What part of the target does the binder cover? The target is a CRISPR-associated protein from Candidatus Lokiarchaeota archaeon, and the sequence shown may be only one domain of it. The binder, a nanobody, sits over a largely greasy patch of helix and reaches along a neighbouring strand. Its CDR1 and CDR2 loops face the helix, while CDR3 touches both.

Target sequence: MKIEITFTEPLLGTLSGNKEIAEDFIISKHPEGQSEEESEMHPDEELEGSSTIFARDGDKLMLWDYQFKGFFKEACEQMIYSGTMTQEELKKYRLTPYLYKKTIDKQIFVNPRKIYLELPEGAKPEFIERPLRGQTMKGERICLARSESVPARTKLRIEVSCLNKNLEKFIVQWLAYGALLGMGQWRTSGCGRFSYRIKK
Starting binder sequence: QVQLQESGGGLVQAGGSLRLSCAASAAGFTPEAMGWYRQAPGKERAAAAAAMKSGAIYAADSVKGRFTISRDNAKNTVYLQMNSLKPEDTAVYYCAALRGGDESYTYWGQGTQVTVSS

Predicted starting complex, target first:
Amino acid sequence: MKIEITFTEPLLGTLSGNKEIAEDFIISKHPEGQSEEESEMHPDEELEGSSTIFARDGDKLMLWDYQFKGFFKEACEQMIYSGTMTQEELKKYRLTPYLYKKTIDKQIFVNPRKIYLELPEGAKPEFIERPLRGQTMKGERICLARSESVPARTKLRIEVSCLNKNLEKFIVQWLAYGALLGMGQWRTSGCGRFSYRIKK
Amino acid sequence: QVQLQESGGGLVQAGGSLRLSCAASAAGFTPEAMGWYRQAPGKERAAAAAAMKSGAIYAADSVKGRFTISRDNAKNTVYLQMNSLKPEDTAVYYCAALRGGDESYTYWGQGTQVTVSS
């Protein structure tokens, strides 16, 4: 199935510039703010090296195919934990909590591998800052993360193939998830929502 | 032609409750998703809660435990029960309905004002 996606809200990049991987690792190591030495970190120094970006092929912004598969895995996870499918149905499609990632990896193919982002005429990517909030023993801690963004009306085109054609109905359902709730980062502020069109 | 009719907004004191409803009248299809979005003065429109045709439900962290979305597919109607309302919940609340299938299209309501006084 050939799918055209048009973002109705800005989309944020999700790839780390190495410093964001290190910061995410630090944040995941301090979920409760347990160390006072770590509590004395200077957030501005940490944030200056932290960003998320889009992949590039020369001057062209792009997503990798596996980033789109990552979106399908997220949408599938929400479908599974919603409780709307019986255990028997989940087993039938191999979409159980234990198997769904493997099923998506082995049965669902996204092409091309380099998915170019088609920005509106004259538009350029921009960095935006967004707050990150965490709890520490001394109270709420606010950090700023920088994310590369592309504007609304940015388009992309993919082709999705399923080895088991019975999985195509789930592709449509997962696209509907993204159409209302978005893909990428900062979705609670409306980022990454899109419209889609399927050509056959 | 799909038209969304929102109802249930109004003025309420902090700690109070409201129930919003939205019907997708004249729809020849069951919307793939329906949801509630809100726009506070000077802010972007943001998702508050959504319900998929499948029954899957999403709620934003800011409203989890206070807002409950439900949906009646036979009536093409979505409901938002808003409890423990705070002044920060003051916004225009918009209903949205997604026509799924081969081409997505999102229909928007005109909005209903919710005002929470302290």

Which contacts does it start with? On the helix, the target's Ala176, Tyr177, Leu180 and Leu181 meet the binder's Glu32, Ala33, Tyr37, Met52, Tyr58 and Leu98. On the strand, the target's Tyr196 and Ile198 form backbone hydrogen bonds with CDR3, and Arg197 lies against the binder's Glu103. Residues are numbered straight along each chain, not by an antibody scheme.

How are designs compared? Structures and shifts in binding alike are predicted here; none has been measured. Each variant is set against the reference, meaning the best design so far, which at first is the starting design.

## Glu32→Arg with Ala56→Gly

Does the variant with Glu32→Arg in CDR1 and Ala56→Gly in CDR2 outperform the reference at binding?

No, it is predicted to underperform by a wide margin, and the reference stays. Glu32 rests on the target's Ala176, and Ala56 lies loosely near Ser82 and Thr84. With both changes, the model finds no dependable placement for the binder. Arginine reverses the charge at position 32, which may contribute, but the two changes can't be separated.

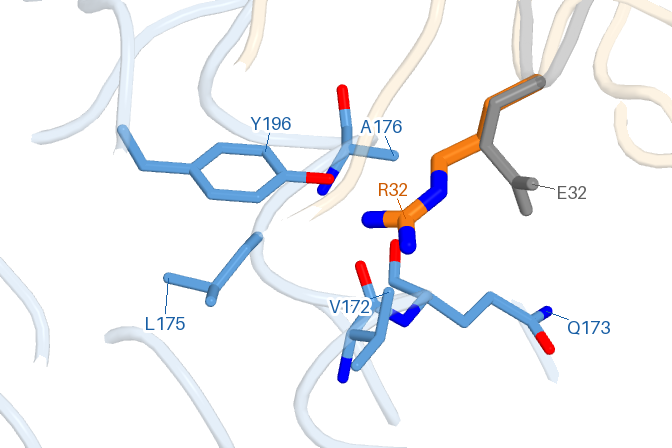
Close-up of Glu32→Arg, laid onto the earlier design's pose, with the old side chain gray, the new one orange and target residues including Val172, Gln173 and Ala176 blue. Here and below, any dashes link polar atoms that lie close in one sampled model; the discussion ignores those that don't recur across predictions.

## Tyr58→Phe with Ser104→Pro

Does the variant with Tyr58→Phe in CDR2 and Ser104→Pro in CDR3 bind the target more or less avidly than the reference?

Far less avidly, by prediction, so neither change is kept. Tyr58 packs against the target's Leu181. Ser104 does more: it pairs backbone to backbone with Tyr196, and its side chain adds a hydrogen bond and packing there. The variant gives no trustworthy pose. Proline is rigid and lacks the backbone hydrogen other residues have, so it may disturb that pairing.

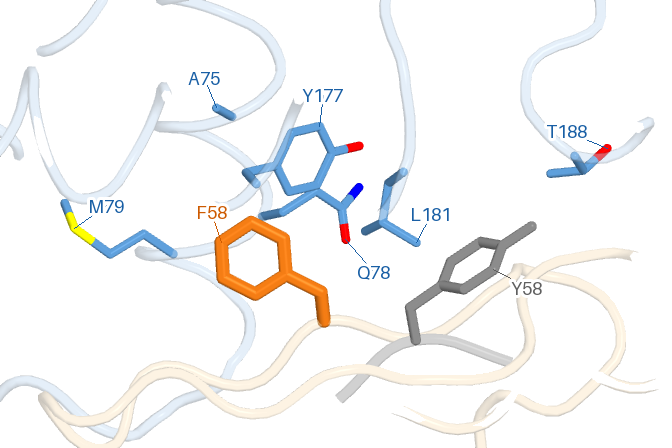
Close-up of Tyr58→Phe near the target's Gln78, Met79, Tyr177 and Leu181.

## Tyr58→Leu with Asp102→Ser

Is the pairing of Tyr58→Leu in CDR2 with Asp102→Ser in CDR3 favourable or unfavourable for binding?

Neither; it looks neutral in the prediction, and the reference is unchanged. Tyr58 touches the target's Leu181, while Leu58 packs on Gln78, Tyr177 and Leu181. Residue 102 keeps its backbone hydrogen bond with Ile198 as either aspartate or serine. That bond runs between backbones, which probably explains why the smaller side chain does it no harm. The wider contact of Leu58 brings no predicted gain.

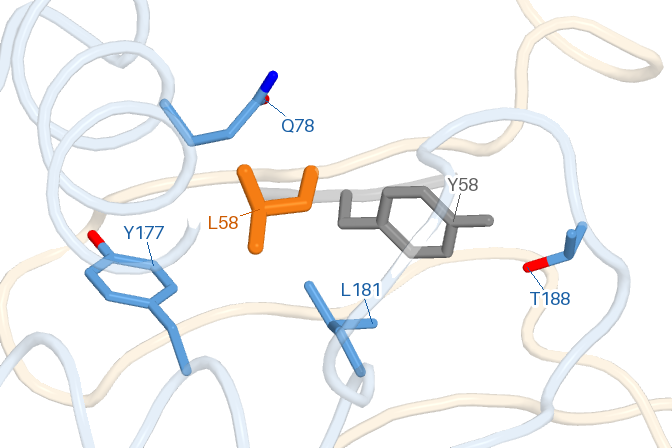
Close-up of Tyr58→Leu near the target's Gln78, Tyr177, Leu181 and Thr188.

## Asp102→Ala with Ser104→Phe

With respect to the target, does the variant with Asp102→Ala and Ser104→Phe, both in CDR3, bind more tightly than the reference?

No; binding is predicted to be much weaker, and the reference stands. Both residues pair through their backbones with the target's strand, Asp102 with Ile198 and Ser104 with Tyr196. After the changes no reliable pose remains. Phenylalanine is far bulkier than serine and can't replace its side-chain hydrogen bond, a possible cause, though alanine arrived at the same time.

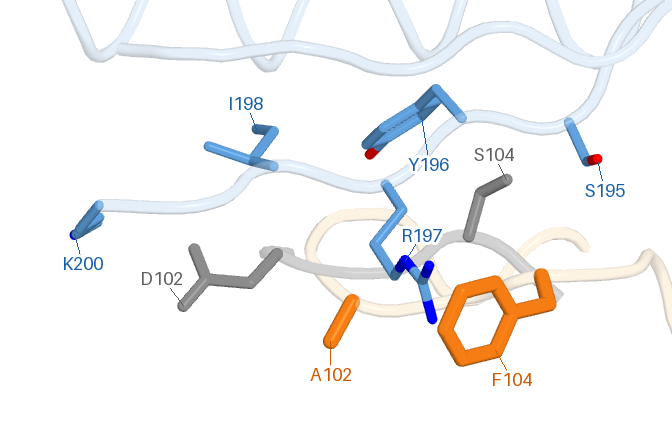
Close-up of Ser104→Phe and Asp102→Ala, laid onto the earlier design's pose, near the target's Tyr196, Arg197 and Ile198.

## Ala33→Tyr with Leu98→Gln

Does the variant with Ala33→Tyr in CDR1 and Leu98→Gln in CDR3 outperform the reference at binding?

No, it is expected to underperform badly, and it is set aside. Ala33 sits on the target's Leu180, and Leu98 packs on Ala176, Ala179 and Leu180. The variant has no settled pose. One change puts a large ring where a small residue was, and the other puts a polar side chain against a greasy patch. Either could be responsible.

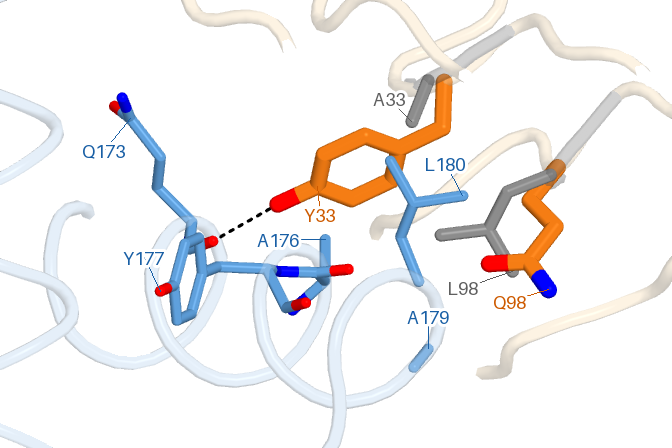
Close-up of Leu98→Gln and Ala33→Tyr near the target's Ala176, Tyr177, Ala179 and Leu180.

## Ala50→Gly with Gly100→Leu

Does the variant with Ala50→Gly in CDR2 and Gly100→Leu in CDR3 bind the target less or more avidly than the reference?

Much less avidly, the model predicts, so the reference carries on. Ala50 makes only slight contact with the target's Leu180 and Leu181, as Gly100 does with Tyr196. The variant can't be placed with confidence. Such thin contacts don't explain so large a loss, and nothing here tells the two changes apart.

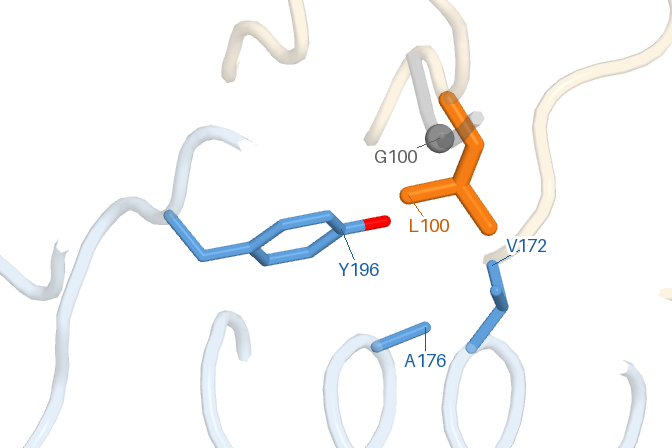
Close-up of Gly100→Leu, laid onto the earlier design's pose, near the target's Val172, Ala176 and Tyr196.

## Ser54→Lys with Ser104→Gly

Is the pairing of Ser54→Lys in CDR2 with Ser104→Gly in CDR3 favourable or unfavourable for binding?

Favourable, by a plain predicted margin; both changes enter the new reference. Ser54 lightly touches the target's Thr84 and Gln173, and Lys54 only Thr84. Gly104 gives up the serine's side-chain hydrogen bond and packing at Tyr196 but keeps the backbone pairing. Elsewhere, the binder's Arg45 gains a backbone hydrogen bond to Arg193, Asp102 now packs on Ile198, and Met52 loses its packing on Tyr177. These mixed shifts don't clearly account for the gain.

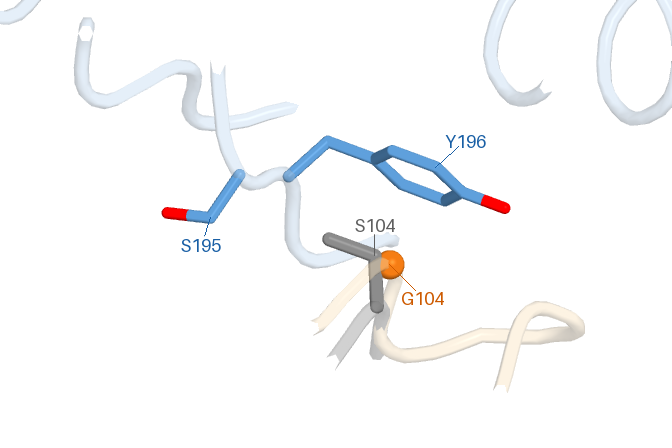
Close-up of Ser104→Gly near the target's Ser195 and Tyr196.

## Ile57→Arg with Tyr105→Leu

With respect to the target, does the variant with Ile57→Arg in CDR2 and Tyr105→Leu in CDR3 bind more tightly than the reference?

No; binding is predicted to be far weaker, and the reference holds. Ile57 is lightly in touch with the target's Ser82, and Tyr105 with Ser195. The changed binder has no convincing pose. Arginine brings charge and length to a position held by a greasy residue, which may hurt, but the loss of tyrosine's ring can't be excluded.

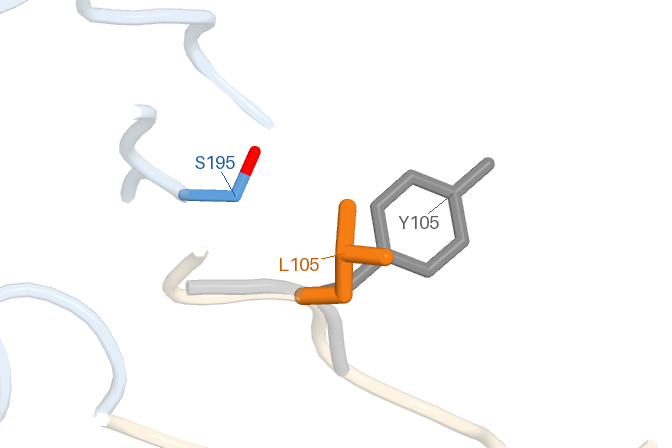
Close-up of Tyr105→Leu near the target's Ser195.

## Met52→Phe with Lys54→Ser

Does the variant with Met52→Phe and Lys54→Ser, both in CDR2, outperform the reference at binding?

Yes, it is predicted to outperform it plainly, and it becomes the reference. Position 54 returns to its original serine, still only grazing the target's Thr84. Met52 has loose contact with Gln173 and Ala176, whereas Phe52 packs on Ala176, Tyr177 and Leu181. Tyr58 loses its packing on Gln78 and Tyr177. The large, greasy ring of Phe52 probably suits this patch, though the two changes came together.

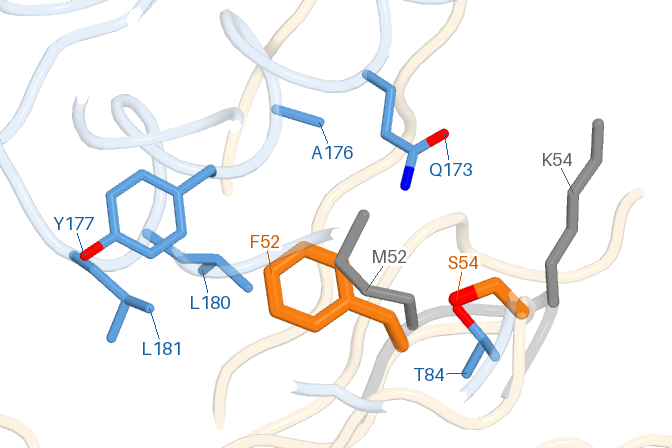
Close-up of Met52→Phe and Lys54→Ser near the target's Thr84, Gln173, Ala176, Tyr177 and Leu181.

## Tyr58→Phe with Asp102→Leu

Does the variant with Tyr58→Phe in CDR2 and Asp102→Leu in CDR3 bind the target less or more avidly than the reference?

About equally avidly, by prediction, so the reference is not replaced. Residue 58 packs on the target's Leu181 with or without tyrosine's hydroxyl. Residue 102 keeps both its backbone hydrogen bond with Ile198 and its packing there. The unchanged contacts fit the level result.

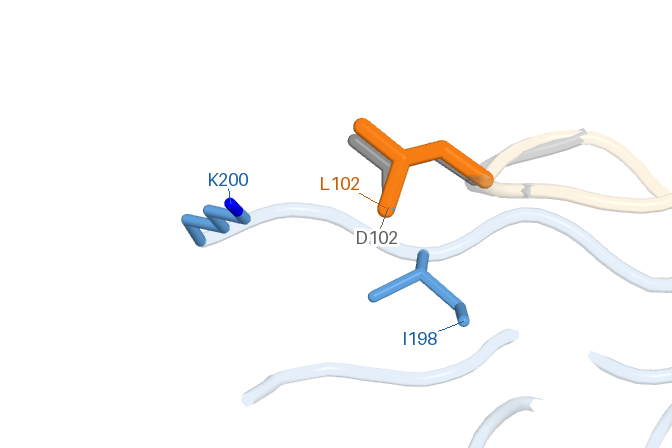
Close-up of Asp102→Leu near the target's Ile198 and Lys200.

## Ala56→Leu with Ala96→Val

Is the pairing of Ala56→Leu in CDR2 with Ala96→Val in CDR3 favourable or unfavourable for binding?

Favourable, with a plain predicted gain, and both changes are carried forward. Ala56 just reaches the target's Ser82 and Thr84, while Leu56 packs on Gln78, Met79, Ser82 and Tyr177. Ala96 has no steady contact, and Val96 packs on Leu180, where the binder's Tyr37 loses its own packing. Larger greasy side chains likely cover more of the helix, but the share due to each is unknown.

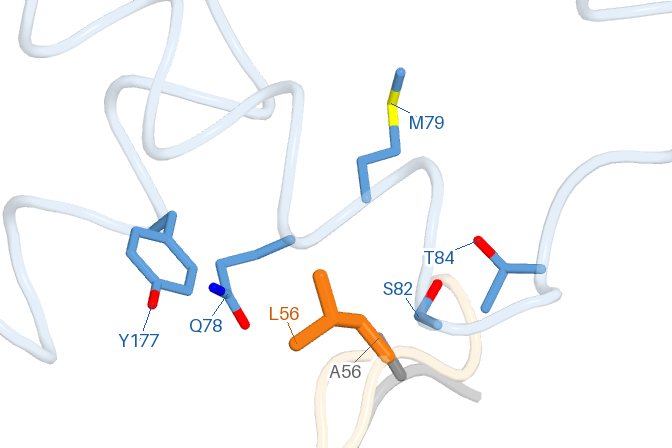
Close-up of Ala56→Leu near the target's Gln78, Met79, Ser82, Thr84 and Tyr177.

## Leu56→Ala with Thr106→Val

With respect to the target, does the variant with Leu56→Ala in CDR2 and Thr106→Val in CDR3 bind more tightly than the reference?

No; binding is predicted to be plainly weaker, and Leu56 stays. Ala56 falls back to slight contact with the target's Ser82 and Thr84. Thr106 skims Ala179 and Leu180, and Val106 packs on Leu180. That new contact evidently doesn't offset the loss. The result agrees with a useful role for Leu56 without proving it, since position 106 changed too.

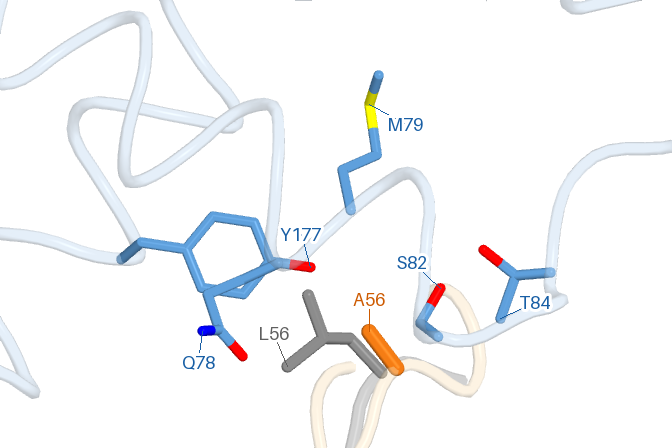
Close-up of Leu56→Ala near the target's Gln78, Met79, Ser82, Thr84 and Tyr177.

## Gly55→Ser with Gly101→Trp

Does the variant with Gly55→Ser in CDR2 and Gly101→Trp in CDR3 outperform the reference at binding?

No, it is predicted to underperform heavily, and the reference remains. Ser55 packs on the target's Thr84, which Gly55 only brushes. Trp101 packs on Val172 but gives up Gly101's backbone hydrogen bond to Tyr196. Phe52 also loses Leu181, and Leu56 loses Gln78 and Ser82. Tryptophan's bulk may push good contacts aside, though the serine could play a part.

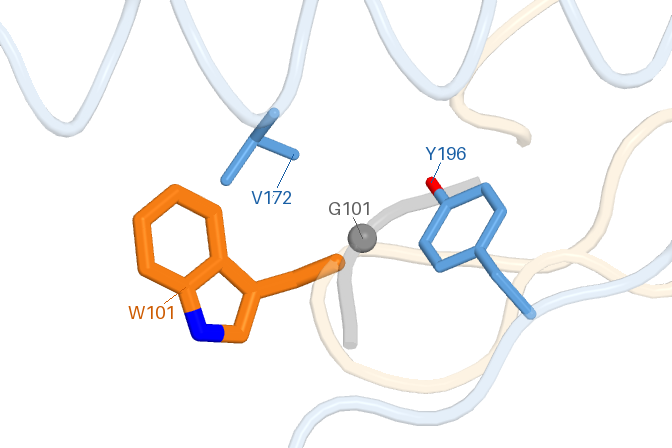
Close-up of Gly101→Trp near the target's Val172 and Tyr196.

## Ser54→Tyr with Asp102→Pro

Does the variant with Ser54→Tyr in CDR2 and Asp102→Pro in CDR3 bind the target more or less avidly than the reference?

More avidly, by a plain predicted margin, and it becomes the reference. Ser54 only skirts the target's Thr84 and Gln173. Tyr54 packs on Lys169 and Phe170, and its backbone hydrogen-bonds to Gln173. Pro102 keeps the backbone bond with Ile198 but loses the packing. Nearby, Gly55 gains backbone bonds to Thr84 and Gln173, and Phe52 packs on Gln173; Leu56 loses Ser82, and Gly101 its bond to Tyr196. Tyrosine's large ring probably helps, but proline's share is unresolved.

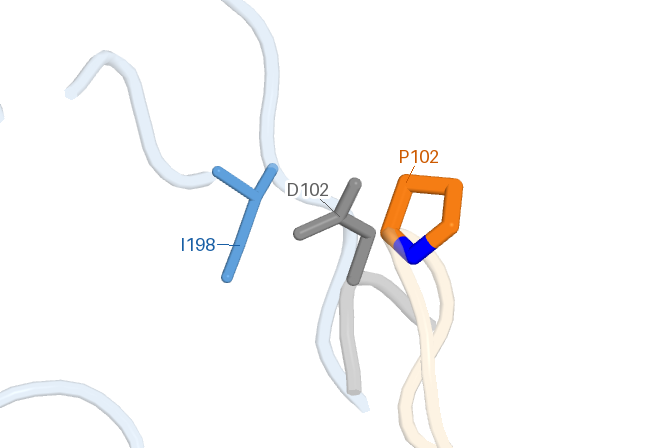
Close-up of Asp102→Pro near the target's Ile198.

## Ala33→Glu with Val96→Thr

Is the pairing of Ala33→Glu in CDR1 with Val96→Thr in CDR3 favourable or unfavourable for binding?

Unfavourable, and strongly so in the prediction; the reference is kept. Ala33 lightly meets the target's Leu180, on which Val96 packs. The variant yields no pose worth trusting. Both changes put more polar side chains beside a greasy leucine, a likely handicap, but which one matters more is unclear.

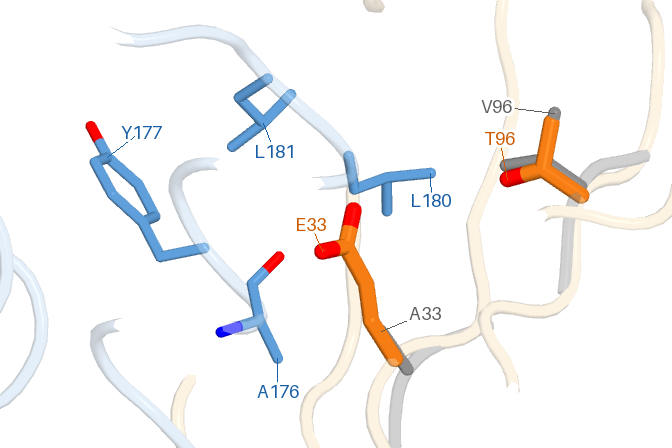
Close-up of Ala33→Glu and Val96→Thr, laid onto the earlier design's pose, near the target's Ala176, Tyr177, Leu180 and Leu181.

## The design that leads

Which design comes out best? It is the variant with Tyr54 and Pro102, which also carries Phe52, Leu56, Val96 and Gly104. It is predicted to bind far better than the starting design.

Final binder sequence: QVQLQESGGGLVQAGGSLRLSCAASAAGFTPEAMGWYRQAPGKERAAAAAAFKYGLIYAADSVKGRFTISRDNAKNTVYLQMNSLKPEDTAVYYCVALRGGPEGYTYWGQGTQVTVSS

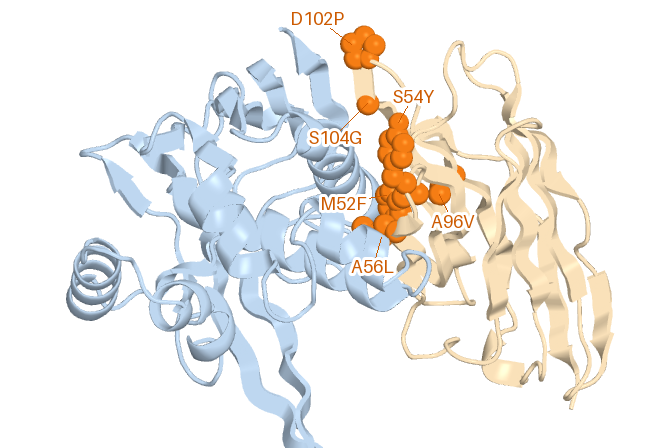
The whole final complex, with the target pale blue, the binder pale orange and the side chains that differ from the start shown as orange spheres.

## What this target wants from a binder

Which positions carry the interface? The predictions favor a greasy, well-filled CDR2 against the helices: Phe52 over Ala176, Tyr177 and Leu181, Leu56 over Gln78, Met79 and Tyr177, and Tyr54 over Lys169 and Phe170. Each arrived with a partner change, so their separate worth remains uncertain. In CDR3, Leu98 and Val96 supply greasy contact with the helix.

What does the strand ask for? Mostly backbone pairing, at residues 102 and 104. Position 102 seems tolerant: serine and leucine appear in level variants and proline in a better one, though alanine appears in a poor one. Glycine is accepted at 104, while proline and phenylalanine there both belong to failing pairs. Glu103 forms a modelled salt bridge with the target's Arg197, so an acid is sensible there.

What is best avoided? The predictions favor keeping Ala33 small and uncharged, keeping polar side chains away from positions 96 and 98, and leaving Gly101 without a bulky ring. All these warnings come from paired changes, so they are cautions rather than rules. Position 58 has more freedom, since leucine and phenylalanine can each stand in for tyrosine without a predicted loss.